Q: What is the target, and where is the site?

A: It is uracil phosphoribosyltransferase, a pyrimidine salvage enzyme, from Aeropyrum pernix. The site consists mostly of strands and loops, with a small contribution from a helix.

Q: The binder is a nanobody, and both chains are numbered sequentially.

Target: MVAAVRVIGGETPLARYVLKVLRDRTTGFPEFRRYVRIAGSILAVYIAGELGWVEEEVETPLGAKAKELAPAGPVYLVGILGASLPMVEGFASMMPEARIALVAARRVEEPGRLKIEVYYSRLPRMFDGPAVVLDPMLATGKTVAEAVRLARDRGASKVVIGSIIASRQGVEYISSLYGDTPIYTLALDPELDENYFIVPGLGDAGDRALGVEP

Starting nanobody: EVQLLESGGGEVQPGGSLRLSCAASGFTFSSYRISWYRQAPGKQREWVSTITSGGSTDYAESVKGRFTISRDNAKNTLYLQMSSLRAEDTAVYYCARTYTWEETYEGKTTEWETYDYWGQGTLVTVKP

Predicted complex (target, then binder):
């Protein structure tokens, strides 16, 4: 089973404009952070189609009735701490009733392998609605995979991944574990470097968003 | 507009029974977990019972075996059937749209519940 990948840069020029700003080495941290937030809002527009909706009737100030849509139930955003913070805020600005869960992970060295440990989480006991896992950079996919596992283990029947840039390797990794989990990303880049940065990518999203330039 | 309207409170003798209702509107009731809380005079509000969207139930130890939570999704109504009532059950009872969170740090877990909407409550008095 292969995870469905939707590359938003092929669907709207606004996504490519956001990517231009984020990829540009000269973009300073206030603007970088702003555009990470904008990327999160764009993702919400596209990921909304994966979420459940019901019709609701509303009355306008004219006294007329109209049928519109509302979320069918709770929606959860799972932010991977660091550079995802502005991205989560941007997404949430489009769906204000969404609940925000948090995951922080670190590398743990084991003989012969790289292991990711989730050392902090703030999660609902049960995901009684769809979960959107947000990480600006889907590089190796290991941290995102742990967040997906946590949501599924807590009952999420639907999990969707949102990223700004995904690597081909990261997509393949997610597909090997969670082939039914859709991936939405502004761009899909071909490679990781020896330090697991996405190439051409945008550098270190955390450093650039949080004002810690190397 | 989300609304939760409790009813069914009143006075009852010890050992008696009472059924509370909570009428919900303004949201897709069947998709949410709903809880009962209560607050005795001068005390903090305490959790009583929860029912999930899928129908799973849970109860505070103080009411387990005496209270039954249920929902009728067709009527957008939550119920609390109370039996074997005691003086310490005297409180204002609230229904609330709630969820449970867990925070885990370095393997240690803390749980809590939060709510985003709740009603005005209905008074239950169990006579001494």
């Amino acid at each position: 089973m292969v995870a469905a990948v939707r590359v938003i840069g092929g669907e709207t020029p606004l996504a490519r404009y956001v990517l231009k700003v984020l990829r540009d080495r000269t973009t300073g941290f206030p603007e970088f952070r702003r555009y990470v937030r904008i990327a999160g809002s764009i993702l919400a527009v596209y990921i909304a189609g994966e979420l459940g909706w019901v019709e609701e009737e509303v009355e306008t100030p004219l006294g007329a009735k109209a049928k519109e849509l509302a979320p069918a139930g709770p929606v959860y955003l799972v932010g991977i701490l660091g550079a995802s913070l502005p991205m989560v805020e941007g997404f949430a600005s489009m769906m204000p009733e969404a609940r925000i869960a948090l995951v922080a992970a670190r590398r743990v060295e084991e003989p012969g392998r790289l292991k990711i440990e989730v050392y902090y989480s703030r999660l609902p006991r049960m995901f009684d609605g769809p979960a959107v896992v947000l990480d600006p950079m889907l590089a190796t996919g290991k941290t995102v995979a742990e967040a997906v596992r946590l949501a599924r283990d807590r009952g999420a029947s639907k999990v969707v991944i949102g990223s700004i840039i995904a690597s081909r390797q990261g997509v393949e990794y997610i597909s090997s574990l969670y082939g039914d989990t859709p991936i939405y990303t502004l761009a899909l880049d071909p490679e990781l470097d020896e330090n697991y940065f996405i190439v051409p990518g945008l550098g270190d999203a955390g450093d650039r968003a949080l004002g810690v330039e190397p | 507009e989300v609304q939760l309207l409790e009813s069914g409170g009143g006075e009852v003798q010890p050992g008696g029974s009472l059924r509370l209702s909570c009428a919900a509107s303004g949201f897709t009731f069947s998709s949410y977990r709903i809880s009962w809380y209560r607050q005795a005079p001068g005390k903090q509000r305490e959790w009583v019972s929860t029912i999930t969207s899928g129908g799973s139930t849970d109860y505070a130890e103080s009411v387990k075996g005496r209270f039954t939570i249920s929902r009728d999704n067709a009527k957008n109504t939550l119920y609390l059937q109370m039996s074997s009532l005691r003086a310490e059950d005297t409180a204002v009872y609230y229904c609330a749209r709630t969820y449970t969170w867990e925070e885990t740090y370095e393997g240690k877990t803390t749980e809590w519940e939060t709510y985003d909407y709740w009603g005005q409550g209905t008074l239950v008095t169990v006579k001494p």

How are the variants judged?

A: Each is compared with the running best, and all structures and effects on binding are computed predictions, not measurements.

Q: What does W112→Q do in the binder's CDR3?

A: The starting design has no reliable placement on the target, so W112 has no assignable partners. Predicted affinity is about the same. The variant's placement is also uncertain, and the start remains the running best.

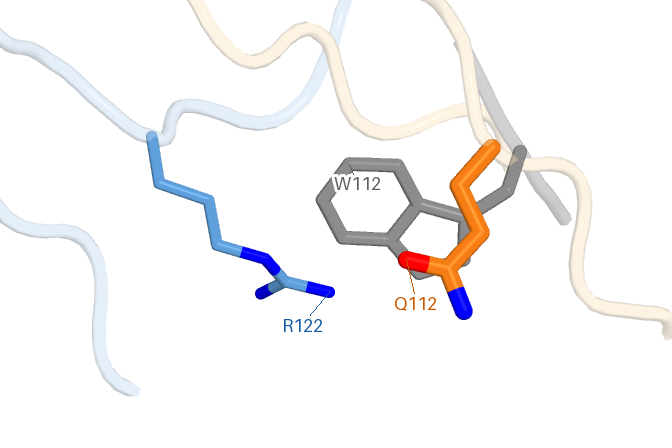
W112→Q near target R122, with the old side chain gray, the new one orange and the target blue. Here and below, any dashes link polar atoms that lie close in one sampled model; the discussion ignores those that don't recur across predictions.

Q: And E103→V/T114→E, in the same loop?

A: Neither original residue has dependable contacts. Computed binding goes down slightly, and the pair is dropped. No trustworthy pose emerges to explain why.

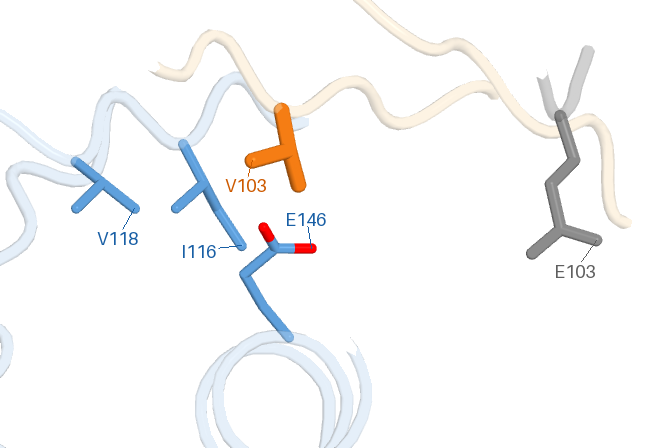
E103→V, with the old binder overlaid on the new pose, near target I116, V118 and E146.

Q: What about T100→E/E103→V?

A: Again the original CDR3 contacts are unknown. This variant scores level with the start and is not kept. Its docking remains unresolved.

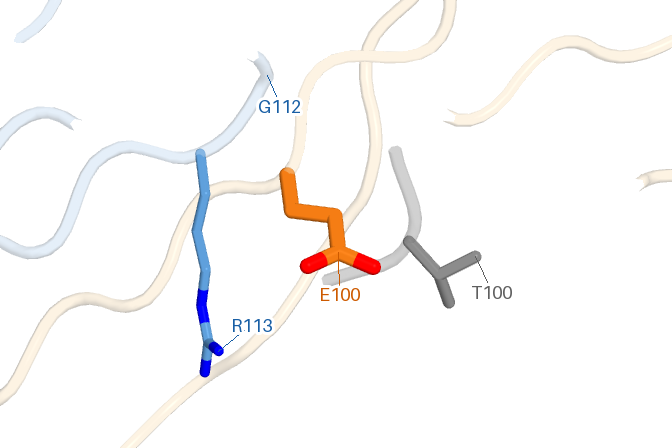
T100→E, with the old binder overlaid on the new pose, near target G112 and R113.

Q: How does Y32→D fare in CDR1?

A: Y32 has no established partner in the starting design. The substitution is predicted to be tolerated, without a gain. Trading the ring for an acid yields no convincing pose, so tyrosine stays.

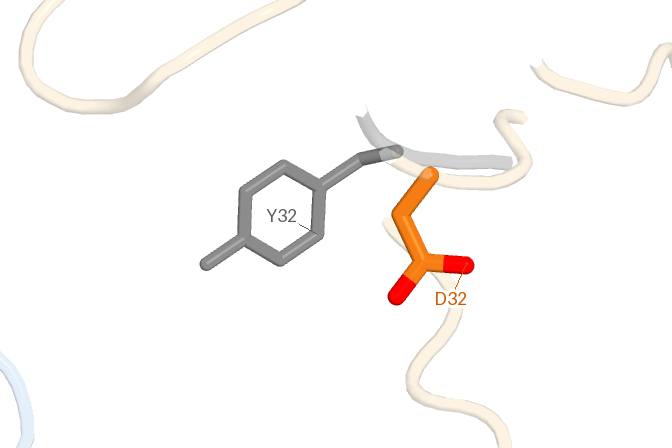
Y32→D, with the old binder overlaid on the new pose and no target residue close enough to draw.

Q: What happens with T100→E/T114→E?

A: Both CDR3 threonines lack assignable contacts. The pair is predicted to boost binding greatly and becomes the running best. The nanobody now has a defined pose: its E100 lies against target R125, forming a salt bridge and a backbone-to-backbone hydrogen bond, while its E114 forms a salt bridge with target R99.

Matching acids to these arginines probably helps settle the loop. Neither substitution can take sole credit, since each appears earlier only alongside E103→V. Both may be needed, or the valine may mask a benefit.

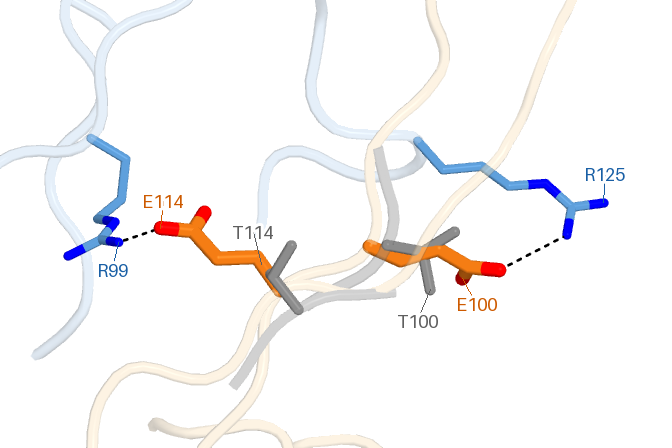
T100→E/T114→E with target R99 and R125.

Q: On that background, what does the binder's L5→V/I34→M/L123→T do?

A: The leucines are in the framework and I34 is in CDR1, all without lasting target contact. Computed binding is essentially unchanged, so the set is left behind. The replacements also stay off the target. Binder E111 loses its salt bridge to target R125, which suggests that link is dispensable here.

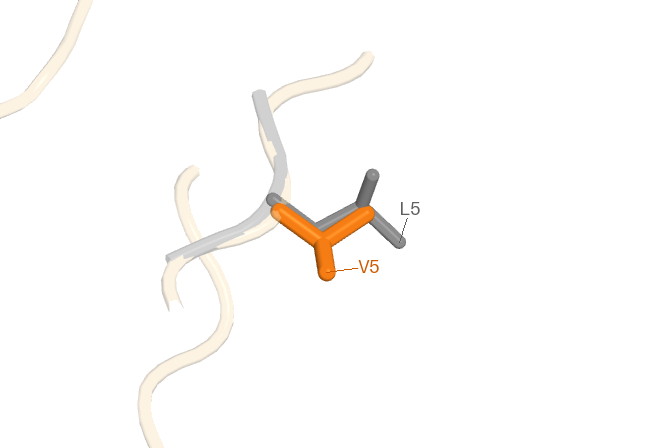
L5→V, with no target residue close enough to draw.

Q: And T50→R/K127→S?

A: Neither T50 in CDR2 nor framework K127 engages the target. The variant scores alongside the running best and is not adopted. The new residues find no partner either, which may be why the charge changes matter little.

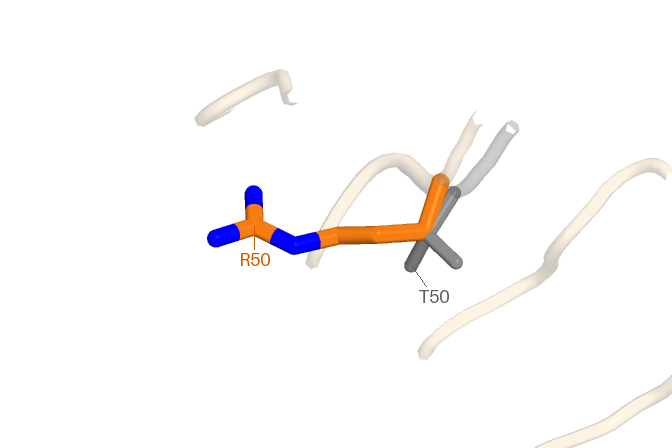
T50→R, with no target residue nearby.

Q: What of E11→L/F67→V/K127→S?

A: These framework residues lie outside the interface. The substitutions are predicted to be tolerated but are not carried forward. None creates a contact of its own. Binder R97 comes near target R99, a potentially repulsive pairing with no evident net cost.

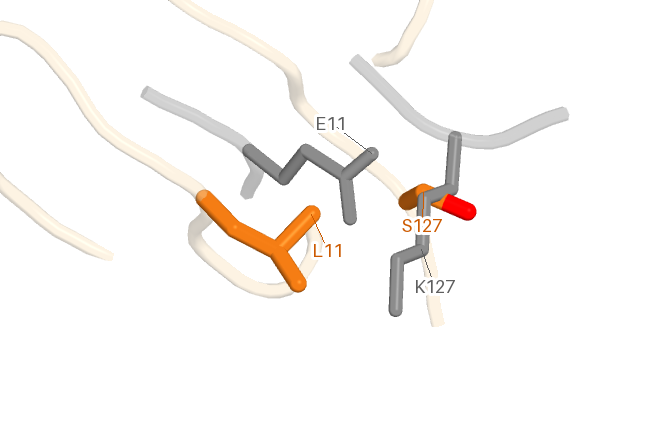
E11→L/K127→S, with no target residue in range.

Q: How about E11→L/I34→M/V63→L/V92→T/P128→S?

A: All are framework positions except I34 in CDR1, and none touches the target consistently. Predicted affinity is slightly higher, making this the running best. The new side chains also make no lasting contact, so the interface does not explain the gain, and no single substitution can claim it.

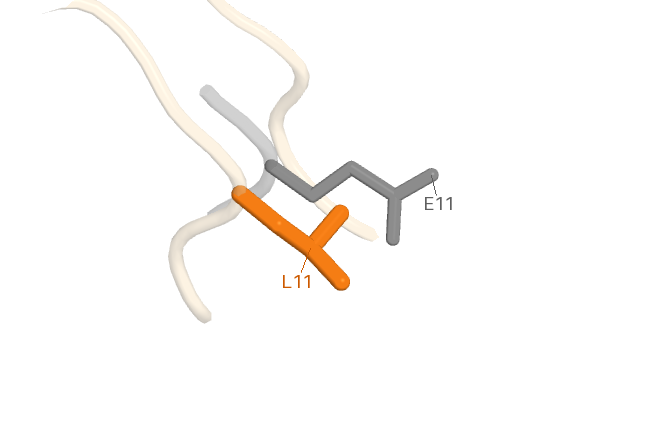
E11→L, with no target residue close enough to show.

Q: Back in CDR3, what does E102→Y do?

A: Binder E102 forms a salt bridge with R154 on a target helix and pairs its backbone with that of target L123. Tyrosine is predicted to diminish binding sharply, so glutamate stays. The nanobody can no longer be placed reliably. A bulky, neutral ring cannot replace the charge pair, and it may also disturb the backbone pairing.

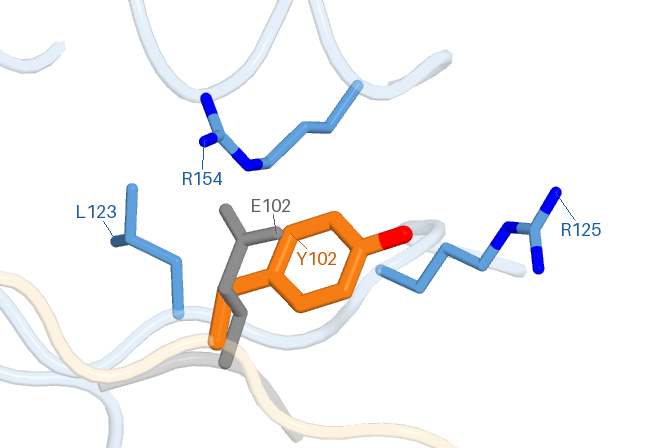
E102→Y with target L123, R125 and R154.

Q: What comes of Q44→G/A60→N?

A: Both are framework residues without steady target partners. Predicted affinity hardly moves, and the running best stands. The replacements gain no partners. Elsewhere, binder E100 loses its salt bridge to target R125, while binder E106 is no longer close to the like-charged target E117. The lost attraction and relieved repulsion may offset each other, or both may be minor.

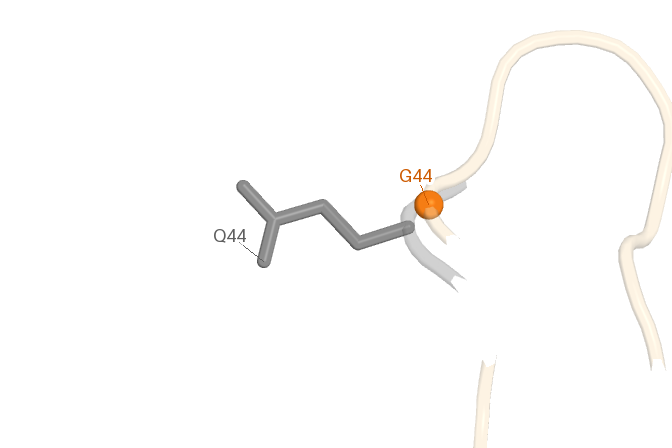
Q44→G, with no target residue nearby.

Q: And R45→L/G65→S?

A: Neither framework residue has a persistent contact with the target. Computed binding goes up slightly, and this variant becomes the running best. L45 and S65 remain off the interface too, so contacts offer no explanation.

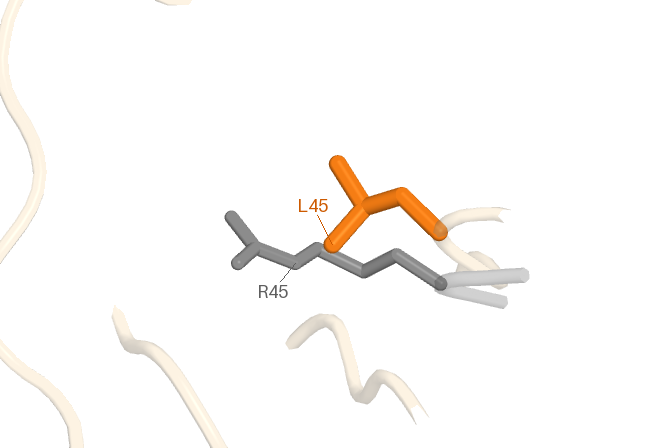
R45→L, with no target residue in range.

Q: What does Y99→W do in CDR3?

A: Binder Y99 rests against target P74, Y76 and R99. Tryptophan is predicted to be damaging and is not kept. It still lies against Y76 and R99 and adds a hydrogen bond to Y76, but loses P74.

Other contacts shift too. Binder Y32 loses its hydrogen bond to the backbone of target G73, and binder Y117 loses its bond to target E97. Binder E114 switches its salt bridge from target R99 to R122, while the binder's D116 and positively charged R97 move close to target R99. The larger ring probably displaces its neighbors, costing more than the new bond returns.

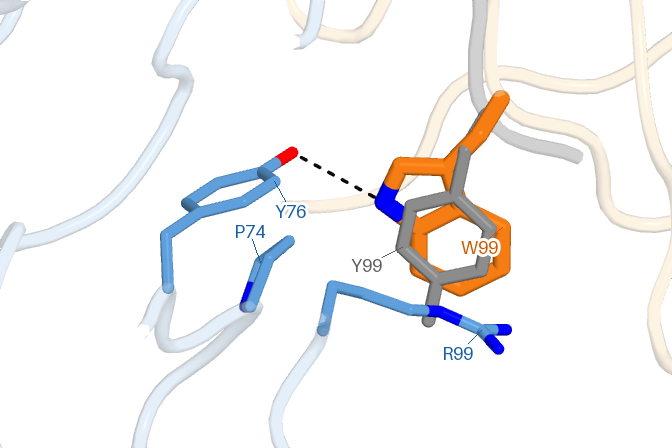
Y99→W with target P74, Y76 and R99.

Q: What about E102→W/Y105→L, also in CDR3?

A: Binder E102 holds target L123 and R154, and binder Y105 leans on target Y119 and Y120. The variant scores far below the running best and is discarded. No dependable pose remains. As with E102→Y, an aromatic replaces the acid, so losing the salt bridge is a plausible cause. Leucine may also pack less well than tyrosine, but its share cannot be separated.

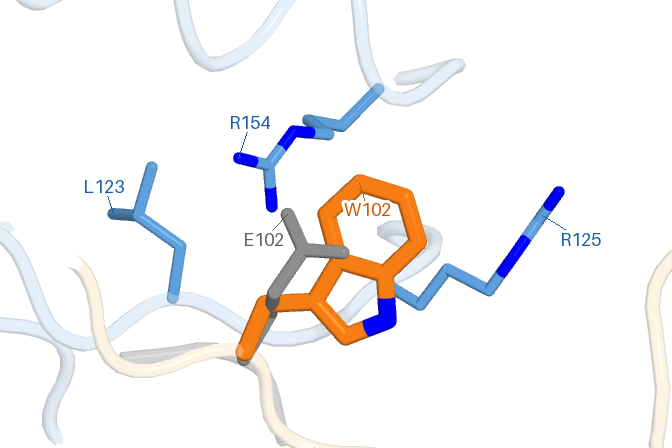
E102→W with target L123, R125 and R154.

Q: Which design is best overall?

A: The one combining T100→E/T114→E, E11→L/I34→M/V63→L/V92→T/P128→S and R45→L/G65→S. Its predicted affinity is far higher than the start's, though the interface is modelled with only moderate confidence.

Final nanobody: EVQLLESGGGLVQPGGSLRLSCAASGFTFSSYRMSWYRQAPGKQLEWVSTITSGGSTDYAESLKSRFTISRDNAKNTLYLQMSSLRAEDTATYYCARTYEWEETYEGKTTEWEEYDYWGQGTLVTVKS

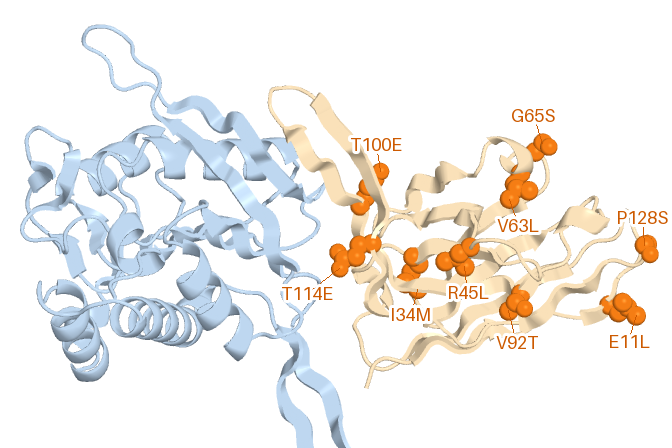
The whole final complex, with the target pale blue, the binder pale orange and side chains that differ from the start as orange spheres.

Q: What does this target want from a binder?

A: The predictions favor an acidic CDR3 facing the target's arginines. The large gain comes with binder E100 and E114 together, reaching target R125 and R99 respectively, and the link from binder E102 to target R154 appears especially worth preserving. In the final model, binder E106, E111 and D116 also pair with target R106, R125 and R99, in that order. The loop runs along a target strand and the adjoining loop, with binder E100, E102, T104 and E106 making backbone hydrogen bonds to target R125, L123, S121 and Y119.

Aromatics supply much of the packing: binder Y99 against target P74, Y76 and R99, binder W101 across target residues 99–101 and 122–124, binder Y105 against target Y119 and Y120, and binder W112 against target R122. Binder S31 and Y32 hydrogen-bond to the target backbone at A72 and G73, while binder R97 and Y117 engage target E97. Most of these roles rest on the modelled structure alone.

The predictions argue against aromatics in place of the binder's E102 and against enlarging its Y99 to tryptophan. Substitutions away from the interface offer slight gains at most, so the favored design keeps acids opposite the arginines and rings that fit without crowding their neighbors.